# Fitting a Nanobody to an Anti-Sigma-Factor Antagonist

The surface our nanobody covers on its target, an anti-sigma-factor antagonist, combines a strand with a neighbouring helical face. The strand offers backbone hydrogen bonds, while the helical face mixes hydrophobic, polar and acidic side chains.

Target sequence: MSNALHSPLPQKAIVTVTEGLLAQGLSGLRWQLRDLVMDGAYLVVIDVSEVDQISSNLLAALLDTHRVCRRRGGGVVIRHANRKTTELLRRTGLDRVFAVEPAA

Starting nanobody: EVQLVESGGGLVQPGGSLTLSCAASGSTSSIRPMAWYRQAPGKKRELVAGISRSGNKYYMDSVKGRFTISRDNAKNSVYLQMNSLRAEDTAVYYCAAGQLKGYELLNYWGQGTLVTVSS

Predicted complex (target, then binder):
């Protein structure tokens, strides 16, 4: 007997953003994020340890993901934010929206 | 592990059609998005079309109206119907899939299938 109704939906997903991924354009990352949230992810951790600078287009995609996750009691966490990323989040006010884990 | 195997590539005249297929095997639970990328010699790999686990689709602008992506979740397979082919569609086409294992989203790639559009 299949238990498809009891299959766990991912509550948490960790997405590592690499310079290679960004070099292929944001469409692939947007596609992965849309897939996760359309299927019910609550908490999406975006690991930016390998990225020097985050674009405003990426932040917009993350904000859209955050809004869907918030309806479920979760949200987006930006992990390993460097100084440039932290400053961008402060200037845009998004440090009050996302949970931000700075680089050590 | 997930293995992706593409098929359906070949030589076709401009204006012709091909259907690419990709089957995932191995530990295929939790496969999420599936997509087709292509890479022509000397160019960067580019996303051609993608399809989510729930059926939402994406196409690059130059293929909209000519290409159709579809998937069969029961078979863990994805298909690309390519119509009105042009010389600039010549490339190696790669199947890609994202899998959520534990908390990490992992990406898998096939070995590619060559599509040549030439008279």
């Amino acid at each position: 007997m299949s238990n498809a109704l009891h299959s766990p939906l991912p509550q948490k997903a960790i997405v590592t953003v690499t310079e290679g991924l960004l070099a292929q354009g944001l469409s692939g990352l947007r596609w992965q994020l849309r897939d996760l949230v359309m299927d019910g992810a609550y908490l999406v951790v975006i690991d930016v340890s390998e990225v020097d600078q985050i674009s405003s287009n990426l932040l917009a995609a993350l904000l859209d993901t955050h809004r869907v996750c918030r309806r479920r009691g979760g949200g987006v966490v930006i992990r390993h934010a460097n100084r440039k990323t932290t400053e961008l989040l402060r200037r845009t006010g998004l440090d009050r929206v996302f949970a931000v884990e700075p680089a050590a | 592990e997930v293995q992706l195997v593409e098929s359906g590539g070949g030589l076709v005249q401009p204006g012709g059609s091909l259907t690419l297929s990709c089957a995932a095997s191995g530990s295929t639970s939790s496969i999420r998005p599936m997509a087709w990328y292509r890479q022509a010699p000397g160019k960067k790999r580019e996303l051609v079309a993608g399809i989510s686990r729930s059926g939402n689709k994406y196409y690059m602008d130059s293929v909209k109206g000519r290409f159709t992506i579809s998937r069969d979740n029961a078979k863990n397979s994805v298909y690309l119907q390519m119509n009105s082919l042009r010389a600039e569609d010549t490339a190696v086409y790669y199947c890609a899939a994202g899998q959520l294992k534990g908390y990490e989203l992992l990406n898998y790639w096939g070995q590619g299938t060559l599509v040549t559009v030439s008279s």

Numbering runs sequentially along each chain, without an antibody scheme. Initially, the binder's CDR3 loop pairs with target I14 in the strand, while CDR1 and CDR2 meet target W31, D35 and D39. All structures and binding outcomes here come from computational prediction, not from bench experiments.

## Round 1

Problem: What does the CDR3 replacement G98->S do?

Solution: The predicted effect is strongly positive, and this becomes the running best. Glycine has no stable contact, whereas serine hydrogen-bonds to target Q32. Binder L47 moves from target S27 to G28 and W31, binder L105 trades target Q32 for L36, and binder S52 leaves target D35. The small polar side chain may help seat the whole interface.

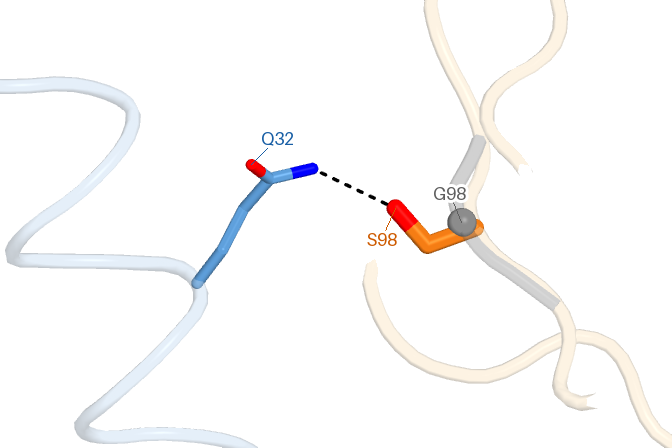
G98->S beside target Q32, with the old side chain gray, the new one orange and the target blue. Here and below, any dashes link polar atoms that lie close in one sampled model; the text follows the consensus of the predictions, so the two can differ.

## Round 2

Problem: How does G102->V, further along CDR3, fare?

Solution: It comes out behind in the prediction. Glycine grazes target P10, while valine finds no lasting partner. Binder L47 slips from target G28 to S27, and binder L105 regains target Q32. Perhaps a beta-branched residue suits this loop poorly.

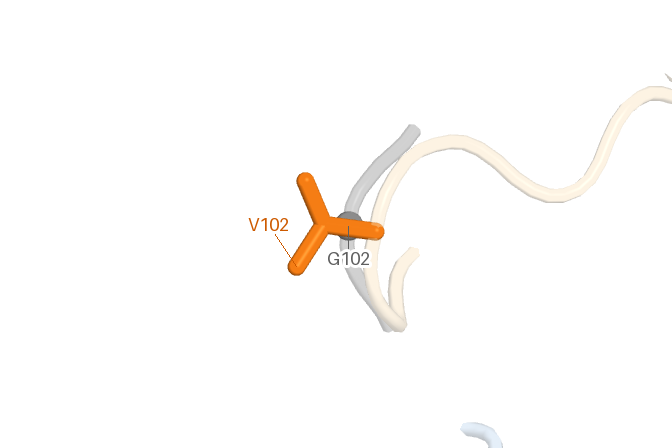
G102->V, with no target residue near enough to draw.

## Round 3

Problem: What follows from Y58->L in CDR2?

Solution: The predicted effect is strongly negative. Tyrosine rests against target W31, and with leucine the binder cannot be placed reliably. Hydrophobicity alone apparently cannot substitute for tyrosine's broad ring.

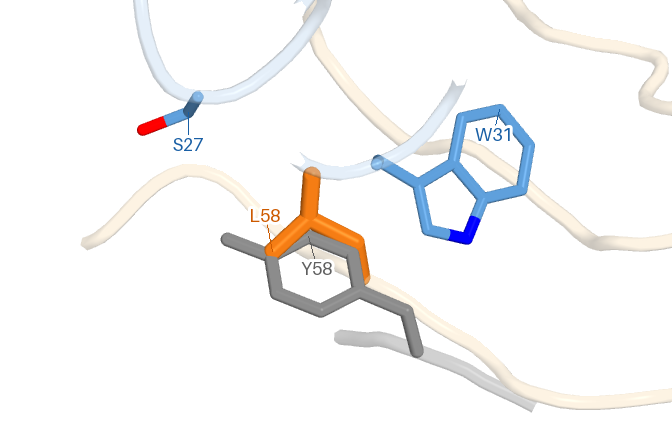
Y58->L with target S27 and W31.

## Round 4

Problem: What if we combine R32->S in CDR1, Y58->D in CDR2 and Y103->V in CDR3?

Solution: The variant falls far behind in the prediction, with no dependable binding arrangement. In the running best, binder R32 forms salt bridges with target D35 and D39, Y58 meets target W31, and Y103 lies against target P10, K12 and I14. Any of these losses could matter.

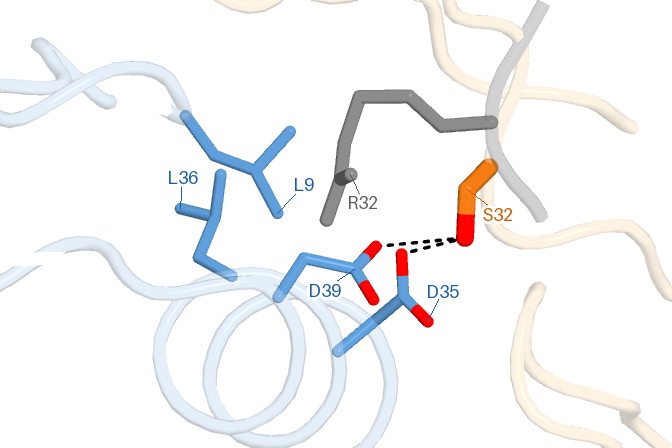
R32->S with target L9, D35, L36 and D39.

## Round 5

Problem: Where does R53->H in CDR2, with Y103->H and L105->F in CDR3, take us?

Solution: Far behind in the prediction, and the docking becomes uncertain. Binder R53 only brushes target S7, but Y103 and L105 both form backbone hydrogen bonds with target I14. Disturbed strand pairing is plausible, though no replacement is isolated.

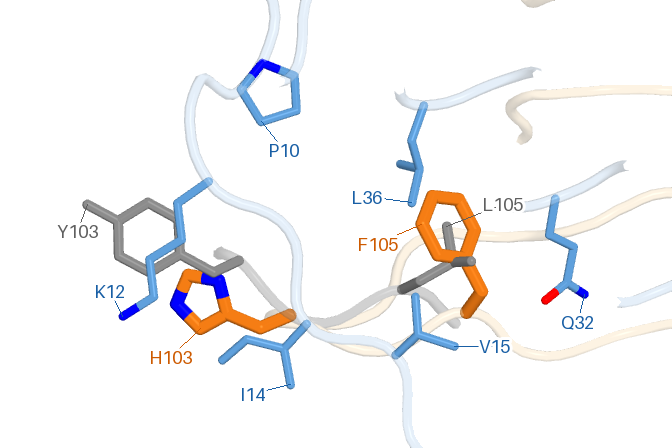
L105->F and Y103->H with target P10, K12, I14, V15 and L36.

## Round 6

Problem: What comes of P33->S in CDR1 with S98->H and Y103->R in CDR3?

Solution: The predicted effect is large and negative. Binder S33 hydrogen-bonds to target D35 in place of proline's packing on W31 and D35, and binder H98 still bonds to target Q32. However, the binder shifts, and positions 103 and 105 lose their backbone bonds to target I14, which probably outweighs the gains.

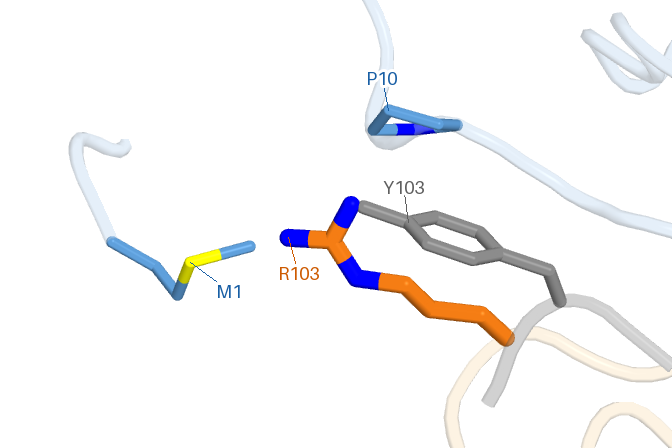
Y103->R with target M1 and P10, the two binders superimposed.

## Round 7

Problem: How does L105->S in CDR3 compare with the running best?

Solution: It lands far behind in the prediction, without a reliable placement. Leucine nestles against target V15 and L36, linking strand and helix. Serine is presumably too small and polar to fill that space.

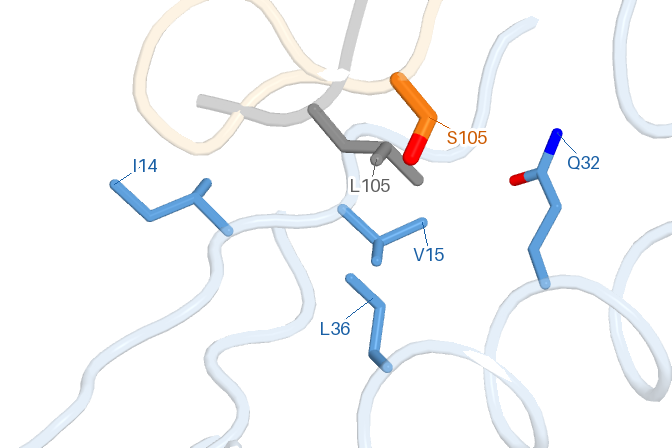
L105->S with target I14, V15, Q32 and L36.

## Round 8

Problem: What about R32->Y, Y58->L and E104->W, one in each CDR?

Solution: Their predicted effect is sharply negative, and no trustworthy complex emerges. Binder E104 only skims target I14 and T16, but R32's salt bridges need a charge that tyrosine lacks. Y58->L is already very costly alone.

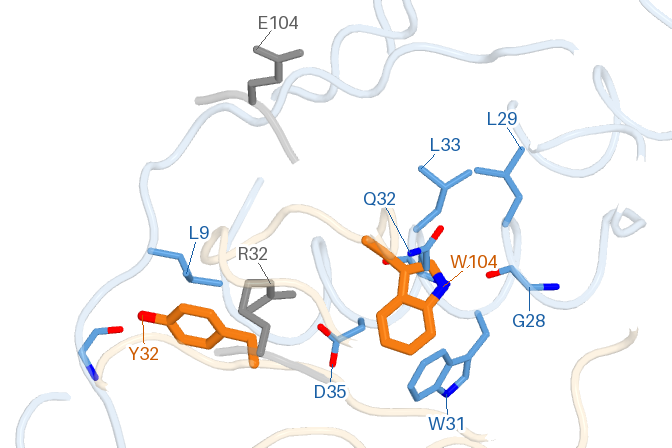
E104->W and R32->Y, superimposed on the earlier design, with target L9, W31, Q32 and D35.

## Round 9

Problem: What do we expect from L105->Y in CDR3?

Solution: Tyrosine comes out far behind in the prediction. It keeps the backbone bond to target I14 and packing on L36, adding contact with target Q32 and a hydrogen bond to D35. Yet it loses target V15, suggesting that leucine's fit matters more than extra polar contacts.

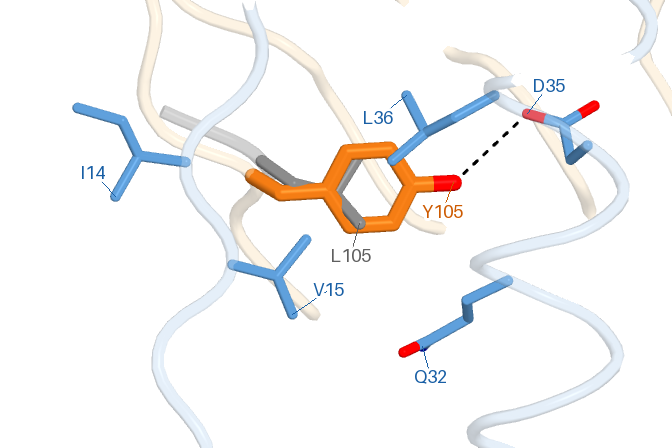
L105->Y with target I14, V15, Q32, D35 and L36.

## Round 10

Problem: How do R32->Q, R53->G and L105->R, spanning the CDRs, act together?

Solution: The predicted effect is heavily negative, leaving the binder's position unresolved. Binder R53 has little contact to lose, but glutamine cannot reproduce R32's salt bridges. Arginine at 105 also brings charge to a spot facing hydrophobic target V15 and L36, so both may contribute.

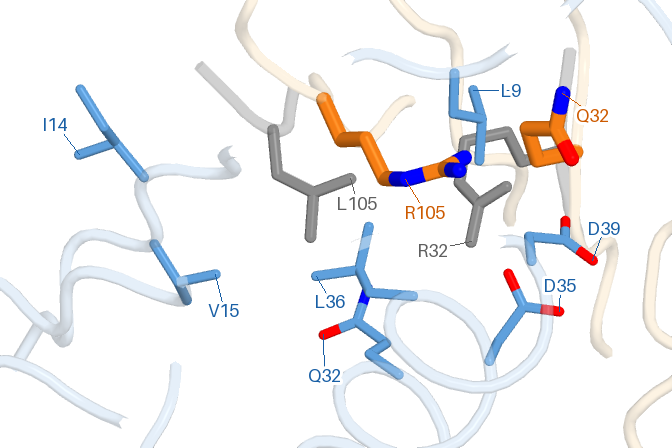
L105->R and R32->Q, superimposed on the earlier design, with target V15, D35, L36 and D39.

## Round 11

Problem: What happens with S54->R in CDR2?

Solution: It comes out ahead in the prediction and joins S98 in the running best. Serine has no stable partner, whereas arginine forms a salt bridge with target D39. Its length and positive charge seem to suit this acidic patch.

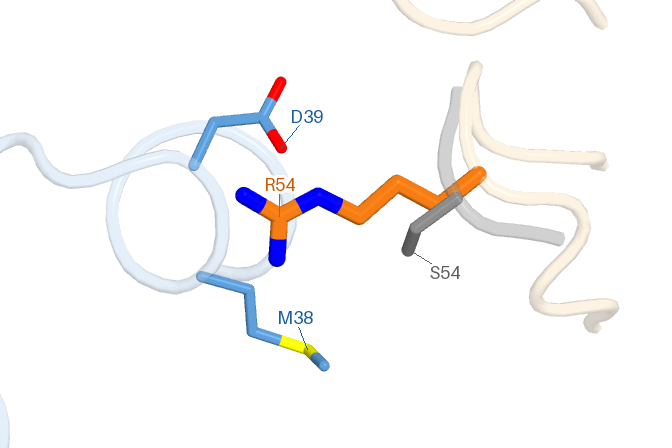
S54->R with target M38 and D39.

## Round 12

Problem: What does E104->W in CDR3 do alone?

Solution: The predicted effect is negative. Glutamate only grazes target I14 and T16, while tryptophan lies against I14. That added contact does not explain the decline.

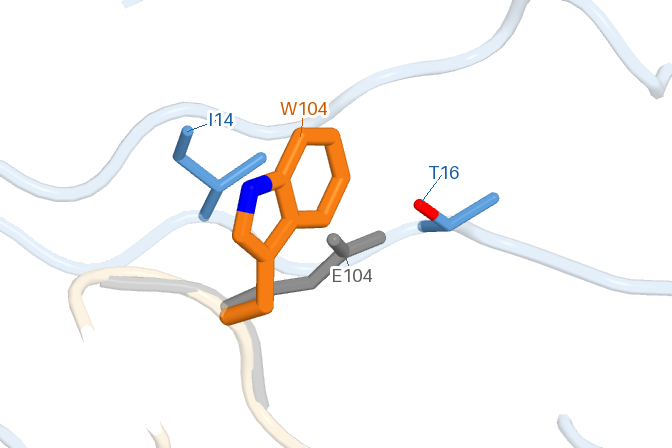
E104->W with target I14 and T16.

## Round 13

Problem: How does S29->F in CDR1 fare alongside G102->N and E104->Q in CDR3?

Solution: The predicted effect is positive, and all three enter the running best. Positions 29 and 102 lack stable target contacts before and after. Binder Q104 settles against target I14, which glutamate merely brushes, and binder L100 gains target A13. A neutral amide may sit better there, but credit belongs to the group.

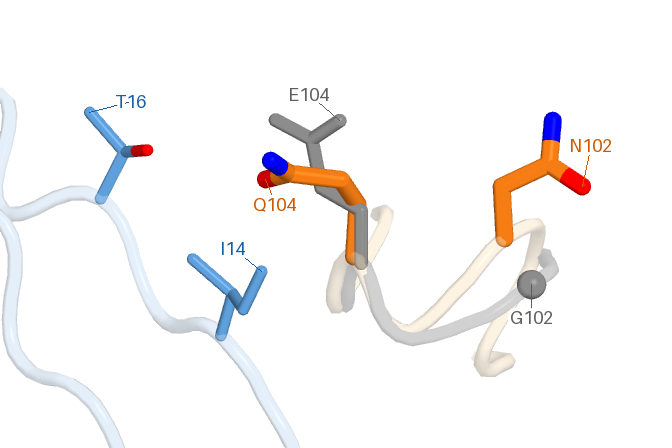
E104->Q and G102->N with target I14 and T16.

## Round 14

Problem: In this new background, what does Q104->W bring?

Solution: The design drops far behind in the prediction. Tryptophan leaves target I14 for W31, Q32 and L36, and hydrogen-bonds to target D35. The binder shifts, losing contacts from its P33, Y37 and R45. Here the bulky ring seems to gain partners at its neighbours' expense.

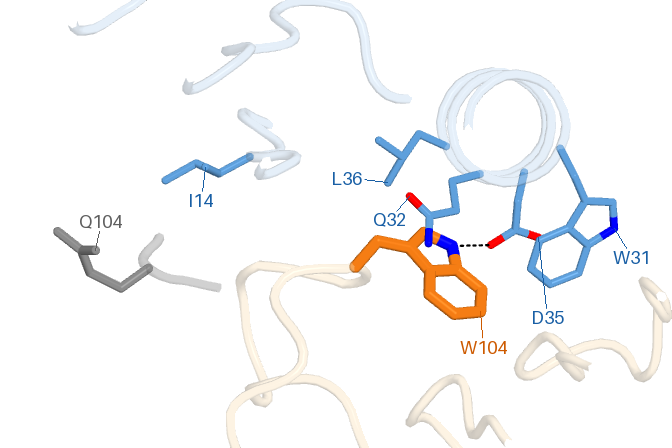
Q104->W with target I14, W31, Q32, D35 and L36, the two binders superimposed.

## Round 15

Problem: What if CDR3 takes S98->R, L100->I and Q104->M?

Solution: The combination comes out behind in the prediction. Binder S98 by now only brushes target Q32, while arginine forms salt bridges with target D35 and D39. Position 100 exchanges target A13 and L36 for P10, and 104 keeps target I14. The binder repositions, and lost framework packing on target Q24, G28 and W31 may outweigh its new contacts.

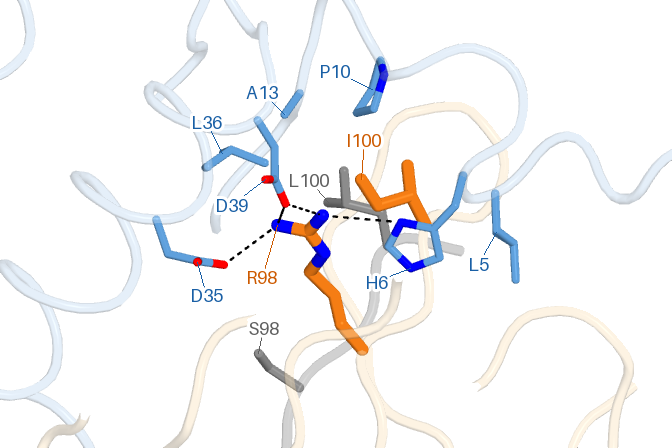
S98->R and L100->I with target P10, A13, D35, L36 and D39.

## Round 16

Problem: Which way does G50->V in CDR2 move the design?

Solution: Its predicted effect is strongly negative. Valine presses against target W31, which glycine hardly reaches, but framework Y37 and L47 lose target G28, and L47 also loses target W31. The added bulk probably holds the framework away from the helix.

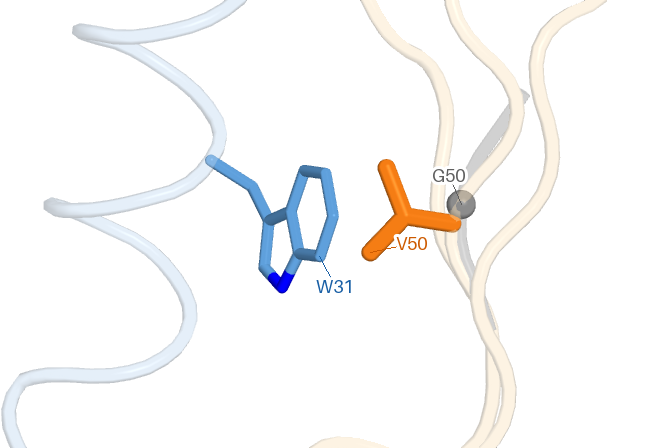
G50->V with target W31.

## Round 17

Problem: What results from R54->K in CDR2 with L105->I and N107->D in CDR3?

Solution: The variant finishes far behind in the prediction, with no credible docking. Beforehand, binder R54 only skims target D39, L105 fits against target V15, Q32 and L36, and N107 hydrogen-bonds to target Q32. Altered branching at 105 or new charge at 107 could be responsible.

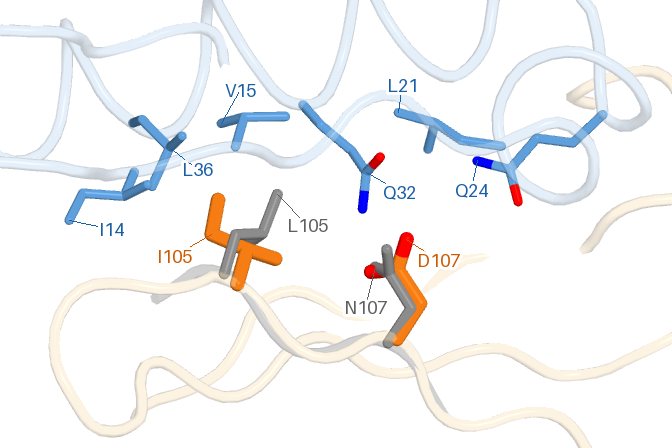
L105->I and N107->D with target I14, V15, Q24, Q32 and L36.

## Round 18

Problem: How do M34->G, Y58->L and L105->Y, one per CDR, turn out?

Solution: The predicted effect is severely negative, and the binder's placement is uncertain. Binder M34 scarcely reaches target W31. The other replacements alter residues resting on target W31 and V15, and each is costly alone, so glycine's role remains unknown.

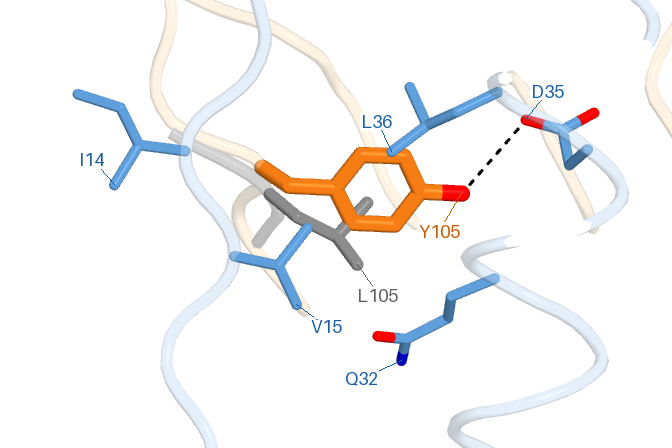
L105->Y with target I14, V15, Q32, D35 and L36.

## What the target asks of a binder

The overall best is the round 13 design, far ahead of the start in the prediction and with a confidently modelled interface. It carries S29->F, S54->R, G98->S, G102->N and E104->Q.

Final nanobody: EVQLVESGGGLVQPGGSLTLSCAASGSTFSIRPMAWYRQAPGKKRELVAGISRRGNKYYMDSVKGRFTISRDNAKNSVYLQMNSLRAEDTAVYYCAASQLKNYQLLNYWGQGTLVTVSS

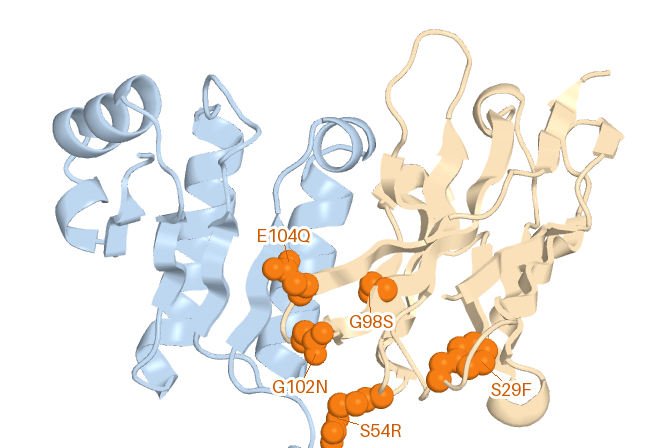
The final complex, with the target pale blue, the binder pale orange and side chains that differ from the start as orange spheres.

The predictions favor a CDR3 whose Y103 and L105 pair with the backbone of target I14. Leucine is preferred at 105, where it fits against target V15 and L36. Near target Q32, they favor a small polar serine at 98, with binder N107 supplying a hydrogen bond. Glutamine at 104 has support only as part of a group.

Along the helix, they favor tyrosine at 58 against target W31, and glycine at 50, which seems to leave room for framework packing. Arginine near target D39 also helps, although binder R53 rather than R54 holds that salt bridge in the final model.

They disfavor valine at 50 or 102, leucine at 58, tryptophan at 104, and serine or tyrosine at 105. More broadly, they discourage new contacts that come at the cost of strand pairing or framework packing.